# Mutating a minibinder against a Bradyrhizobium SEL1-like repeat protein

The target was a SEL1-like repeat protein from Bradyrhizobium, possibly a single domain of it.

Target sequence: MPAIRLFRPLAETGNAKAQHLVGVMYRKGQGVARNSARAFMWLSLAARRGDARAKAELQQVSQAMSPQEISQAGEMVQTCEASNYRACEY

Starting binder sequence: SEARRQVSTVIGAVRMVERAGFSERTRRAARRARREFLRAARRFRASGEGPRAMRRLRRFFRRTQLVIIDLILND

Modelled complex:
Amino acid sequence: MPAIRLFRPLAETGNAKAQHLVGVMYRKGQGVARNSARAFMWLSLAARRGDARAKAELQQVSQAMSPQEISQAGEMVQTCEASNYRACEY
Amino acid sequence: SEARRQVSTVIGAVRMVERAGFSERTRRAARRARREFLRAARRFRASGEGPRAMRRLRRFFRRTQLVIIDLILND
């Protein structure tokens, strides 16, 4: 899979629309395997930067996740932000 | 080179749009964005590839990426 590689670098600069798109790609499995935790992480980052559509989609993704999955994804958000988006998908 | 990587990225993004089952309107708009970016990349090469020209190309690349992202998100 390379399609995620086309947009992830822009998301890693902090661009909210790119973060939103990458989150949607993981939620729907578009050009990458579905991954709810990564979808949650990227949509959370976009929502924190003011993307209202990403906030709405985050609520939908979280409804399909267990509390443990949400807690783990929240840690991923913190790691990604603390690293200035350098350690997001280790 | 940076310009070559940018061209490859735009070409790949449009191919993804063309293969992913998006609407015909979205595919046409993505192809149009690609055409405009490739024209700008050719102009950059013809300009002598200086730092001012590279800054202009980077801005156009970012705009092109955002146009394609908007097309995908709003399809």

All structures and binding outcomes here were predicted by computation, not measured.

## 1. M16F

Met16, on the binder's first helix, lay against the target's Ala3 and Phe7. The M16F mutation was predicted to improve binding greatly, and this candidate became the template. Phe16 kept both partners and also reached the target's Met25 and Gln30. A broad, rigid ring probably covered this largely nonpolar patch better than a slender, flexible methionine.

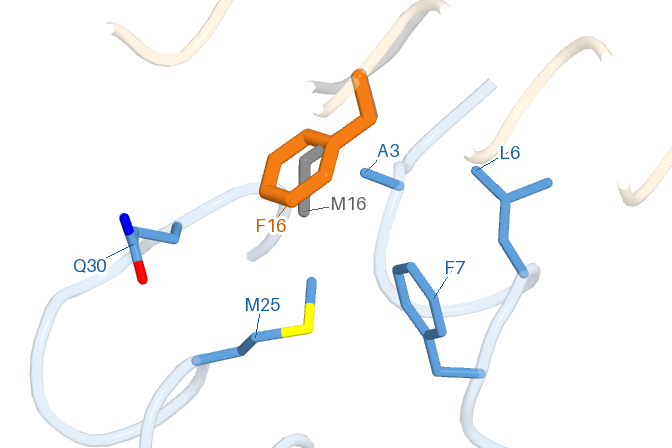
M16F beside Ala3, Leu6, Phe7, Met25 and Gln30, with the old side chain gray, the new one orange and target residues blue. Here and below, any dashes link polar atoms that lie close in one sampled model; the text counts only contacts that most of the models share.

## 2. L66I, I69M and L73Y

On the binder's third helix, Leu66 touched the target's Leu10, while Ile69 sat among Phe7, Lys17, Ala18 and Leu21. Binder Leu73 met the target's His20 and Leu21 and hydrogen-bonded to Arg53 through its backbone. With L66I, I69M and L73Y, the candidate ranked lower, so the template stayed.

Ile66 still touched Leu10, Met69 added Leu10 and Asn15, and Tyr73 gained contacts that included a hydrogen bond to the target's Asp51. However, the binder shifted, and its Ala13 and Phe16 came away from Phe7. That loss may have outweighed the gains, though no single mutation could be blamed.

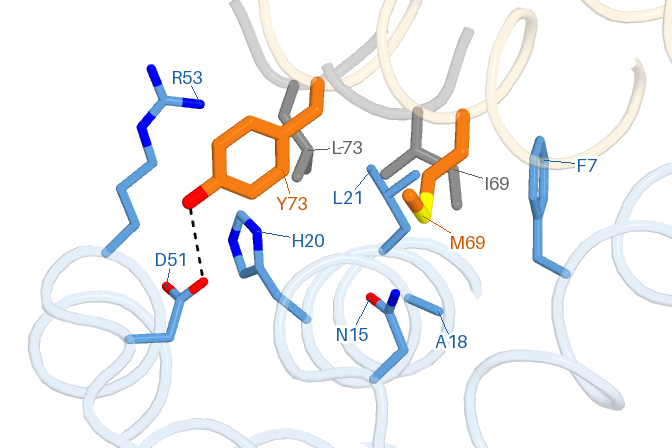
I69M and L73Y with the target's Phe7, Asn15, Ala18, His20, Leu21, Asp51 and Arg53.

## 3. I72L

The binder's Ile72, also on the third helix, rested on the target's Phe7 and Leu21. I72L left predicted binding about the same and was not kept. Leucine touched the same residues, suggesting that either branching pattern suited this greasy spot.

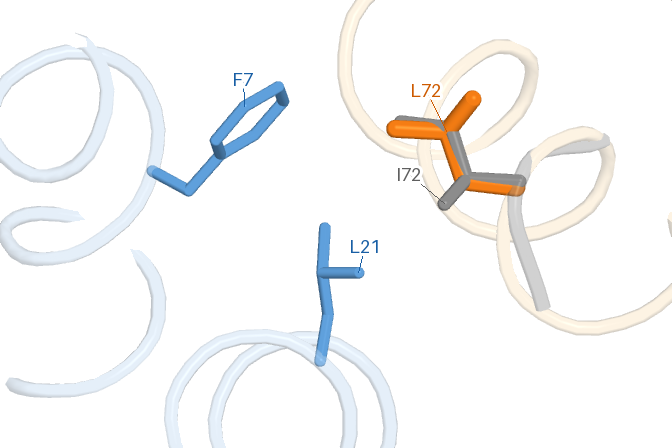
I72L next to the target's Phe7 and Leu21.

## 4. F16I

F16I replaced the binder's ring that spanned the target's Ala3, Phe7, Met25 and Gln30. This candidate ranked far below the template and was dropped. It could not be placed reliably on the target. Being hydrophobic was apparently not enough: short, β-branched isoleucine likely lacked the reach of phenylalanine or methionine.

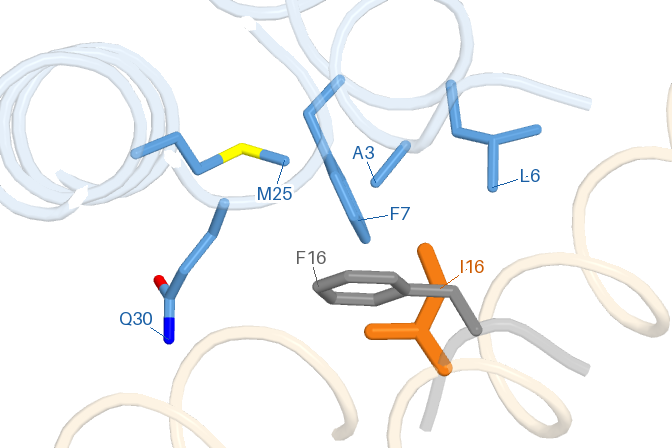
F16I with the target's Ala3, Leu6, Phe7, Met25 and Gln30.

## 5. A13G, R62M and L66F

Ala13, on the binder's first helix, touched the target's Phe7, while Arg62 and Leu66 on the third leaned on Leu10. Together, A13G, R62M and L66F were predicted to impair binding severely and were discarded.

The binder's position became uncertain, leaving no contacts to interpret. Glycine can loosen a helix, methionine removed a charge, and phenylalanine might have crowded Leu10, but these possibilities could not be separated.

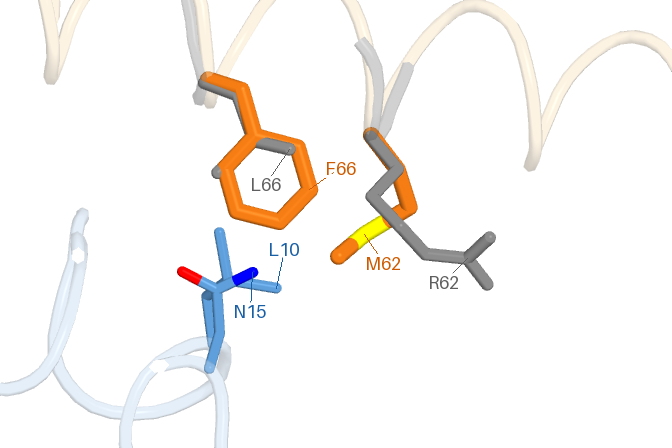
L66F and R62M near the target's Leu10 and Asn15, with the candidate laid onto the template's pose.

## 6. G12L

Gly12, on the binder's first helix, only grazed the target's Leu6. With G12L the candidate ranked about level with the template, which was retained. Leu12 reached the target's Met1 and Leu6, so there was room for a side chain, but the added contact brought no clear benefit.

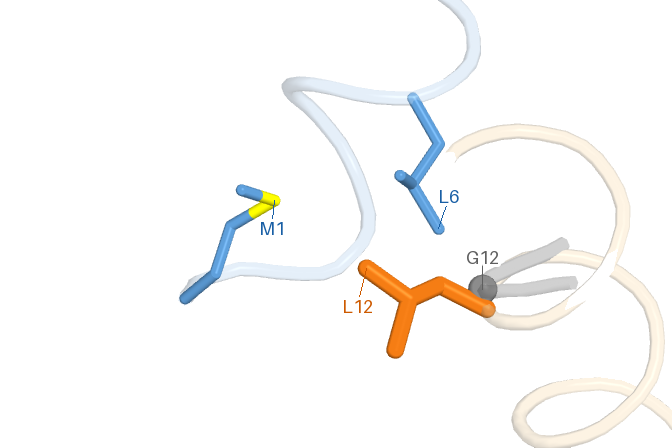
G12L alongside the target's Met1 and Leu6.

## 7. L66K

L66K put a positive charge where the binder's Leu66 had met the target's Leu10. The predicted result was a large impairment of binding, and Leu66 stayed. No dependable bound arrangement emerged. Lysine plausibly made a poor partner for the nonpolar Leu10, and the target's nearby Lys17 may have repelled it.

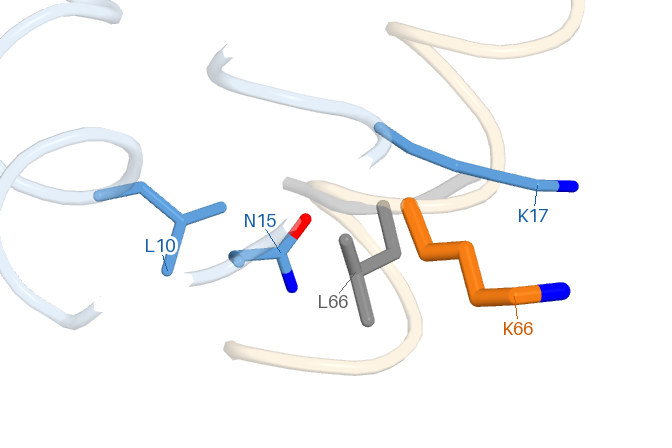
L66K near the target's Leu10, Asn15 and Lys17.

## 8. F22E, R62K and L66F

Phe22, in a binder loop, just brushed the target's Gln30, and binder Arg62 and Leu66 both contacted Leu10. The candidate carrying F22E, R62K and L66F ranked much lower and was set aside.

Its placement on the target was unclear. As in candidate 5, both partners of Leu10 had changed, hinting at a sensitive region, although the new charge in the loop could also have mattered.

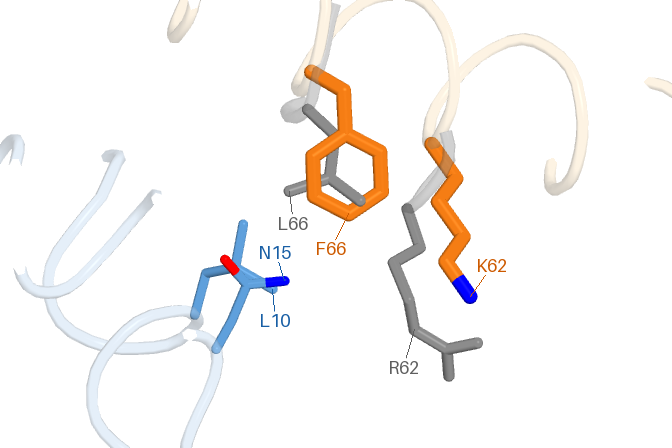
L66F and R62K with the target's Leu10 and Asn15.

## 9. I69A

The binder's Ile69 was nestled among the target's Phe7, Lys17, Ala18 and Leu21. Trimming it with I69A was predicted to impair binding, so the template was unchanged.

Ala69 still touched Phe7 and Lys17 but fell short of Ala18 and Leu21, and binder Phe16 lost Phe7. The small methyl group probably left a hydrophobic hollow underfilled.

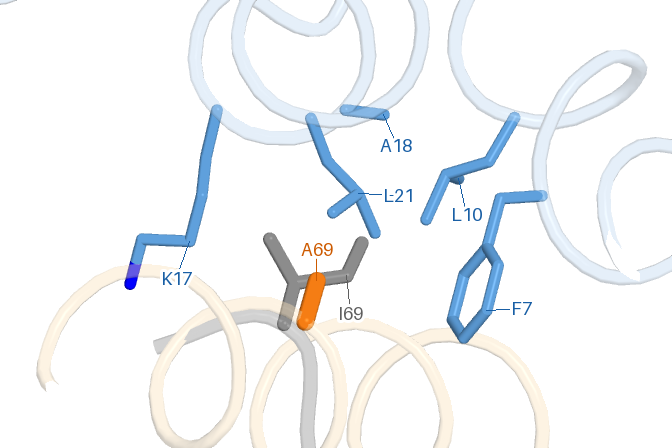
I69A among the target's Phe7, Leu10, Lys17, Ala18 and Leu21.

## 10. G12V

G12V added a branched side chain where the binder's Gly12 had skimmed the target's Leu6. The candidate ranked lower and was not adopted.

Val12 touched Leu6, but the binder's Ala13 and Phe16 both lost Phe7. Since the larger leucine had been tolerated, shape was the likelier problem than size. Valine branches right beside the backbone and may have nudged the helix away.

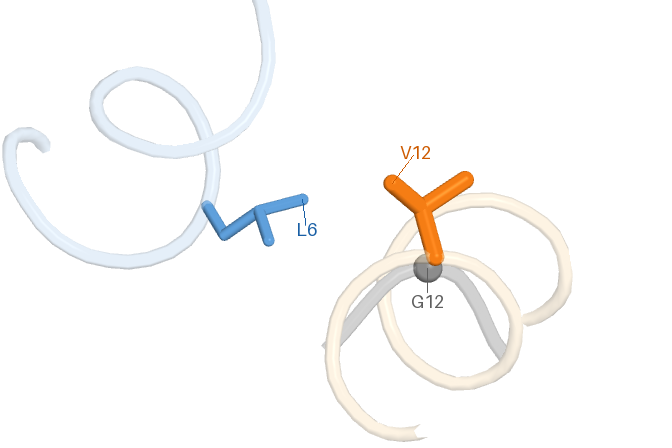
G12V against the target's Leu6.

## 11. G12R, A20E and F22Y

The binder's Gly12 and Phe22 had only faint contact with the target's Leu6 and Gln30, respectively, and its Ala20, on the first helix, had no consistent partner. G12R, A20E and F22Y were jointly predicted to improve binding, making this the new template.

Arg12 lay along the target's Met1 and Leu6, and Glu20 and Tyr22 each hydrogen-bonded to Gln30, although binder Ile72 lost Phe7. A carboxylate and a hydroxyl both suit a glutamine's amide, which may have helped, but the gain belonged to the set as a whole.

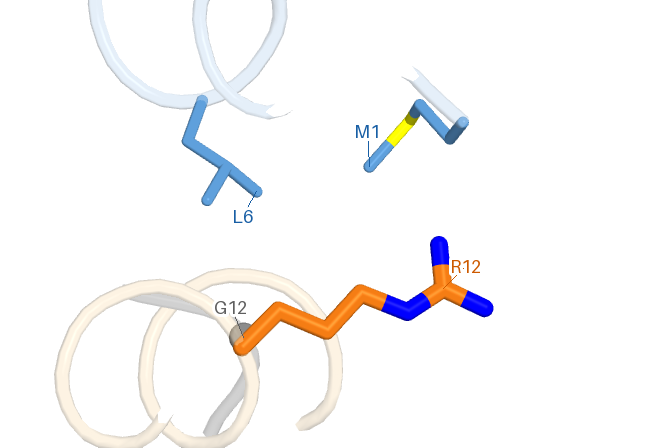
G12R beside the target's Met1 and Leu6.

## 12. E20A, D70P and I72L

The binder's Glu20 hydrogen-bonded to the target's Gln30, its Asp70 formed a salt bridge with Lys17, and its Ile72 touched Leu21. Combining E20A, D70P and I72L ranked far lower, and none was carried forward.

Leu72 reached Phe7 as well as Leu21, but neither Ala20 nor Pro70 held a lasting contact. Because I72L had been neutral earlier, suspicion fell on the lost polar interactions and on proline, which tends to disrupt a helix.

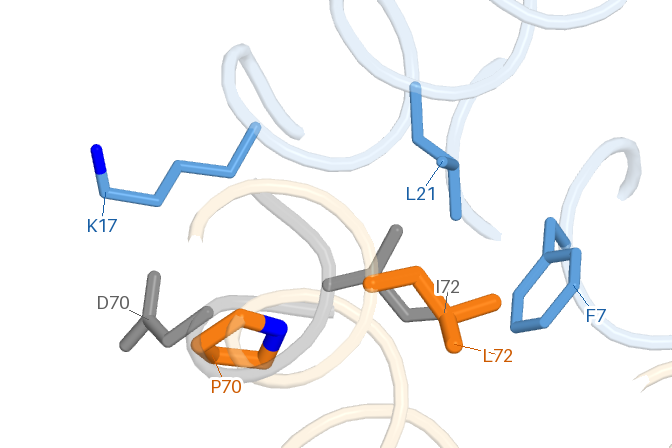
I72L and D70P with the target's Phe7, Lys17 and Leu21.

## 13. R62F

The binder's Arg62 rested against the target's Leu10. On its own, R62F was predicted to impair binding sharply, and the template stood.

No trustworthy complex was obtained. Arginine can lay its flexible stem on a leucine while keeping its charged tip in water, which a rigid ring cannot imitate. That may have been the reason, though no contacts were available to confirm it.

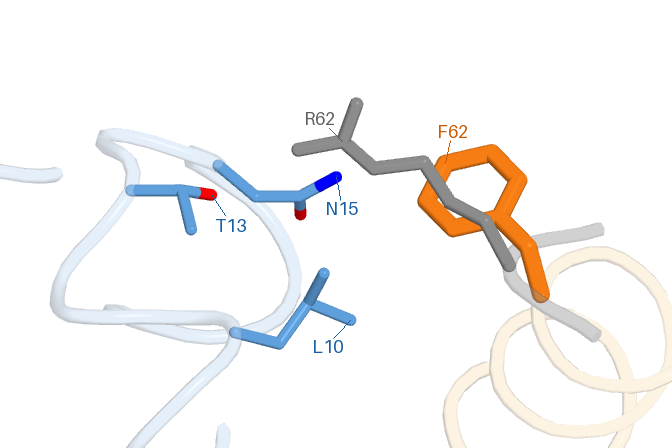
R62F near the target's Leu10, Thr13 and Asn15.

## 14. F16Y, R62Y and I69L

Binder Phe16 covered the target's Ala3, Phe7, Met25 and Gln30, binder Arg62 touched Leu10, and binder Ile69 met Phe7, Lys17, Ala18 and Leu21. With F16Y, R62Y and I69L, the candidate ranked far beneath the template and was rejected.

It had no well-defined position on the target. Given the R62F result, a ring at position 62 might have been enough to explain this, so F16Y and I69L could not be judged individually.

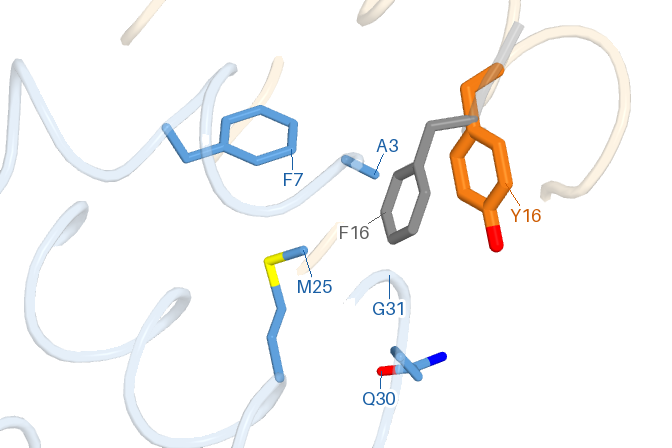
F16Y with the target's Ala3, Phe7, Met25, Gln30 and Gly31, the candidate being laid onto the template's pose.

## 15. R12M

The binder's Arg12 ran along the target's Met1 and Leu6. R12M made little difference to predicted binding, and arginine was kept. Met12 held on to Leu6 but not Met1, suggesting that neither the charge nor the Met1 contact was essential.

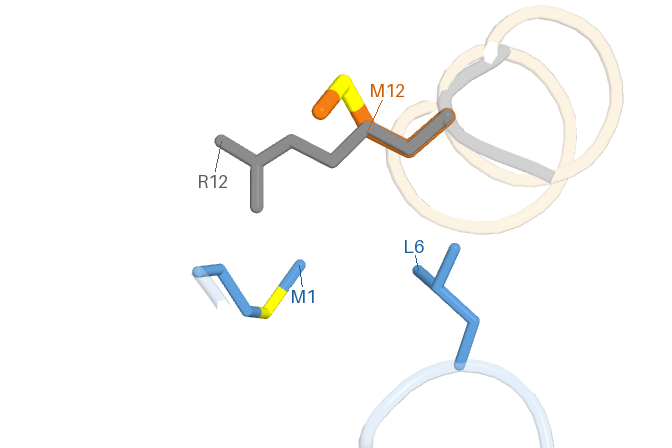
R12M next to the target's Met1 and Leu6.

## 16. Q65M

Gln65, on the binder's third helix, hydrogen-bonded to the backbone of the target's Leu6. Q65M ranked higher and became the template.

Met65 gave up that bond and settled against the target's Phe7 and Leu10, while binder Leu66 lost its contact with Leu10. A flexible, nonpolar side chain probably matched this oily surface better than an amide did.

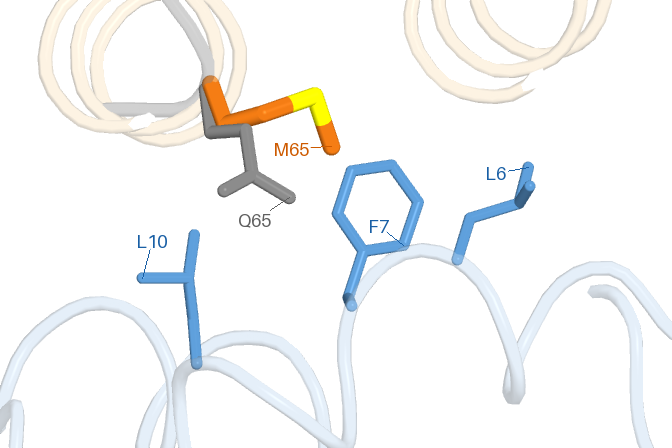
Q65M with the target's Leu6, Phe7 and Leu10.

## The final design

Candidate 16 was the best overall, carrying G12R, M16F, A20E, F22Y and Q65M. It ranked far higher than the starting binder, and its interface was predicted with confidence.

Final binder sequence: SEARRQVSTVIRAVRFVEREGYSERTRRAARRARREFLRAARRFRASGEGPRAMRRLRRFFRRTMLVIIDLILND

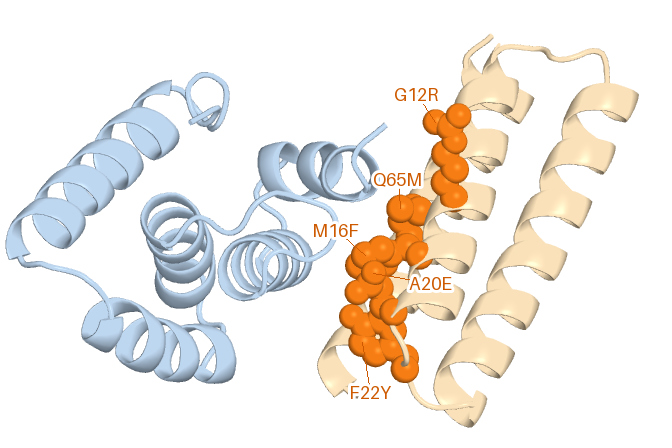
The whole final complex, with the target pale blue, the binder pale orange and side chains that differ from the start as orange spheres.

## What this target wants

The predictions favored a hydrophobic center around the target's Phe7, Leu10 and Leu21. On the binder, that meant phenylalanine at 16, methionine at 65 and a full-sized isoleucine at 69, supported by Ala13, Leu73 and either isoleucine or leucine at 72. Binder position 12 tolerated glycine or longer side chains that did not branch beside the backbone.

Polar contacts ringed this center: binder Glu20 and Tyr22 with the target's Gln30, Asp70 with Lys17, and Asn74 with Arg53. None was tested alone. Near the target's Leu10, the predictions favored keeping the binder's Arg62 and Leu66.

The clearest things to avoid on the binder were isoleucine at 16, phenylalanine at 62 and lysine at 66, followed by alanine at 69 and valine at 12. Phenylalanine at 66 and proline at 70 were suspect but appeared only in combinations. Extra contacts did not ensure better predicted binding, and candidates that pulled the binder's Phe16 off the target's Phe7 ranked lower.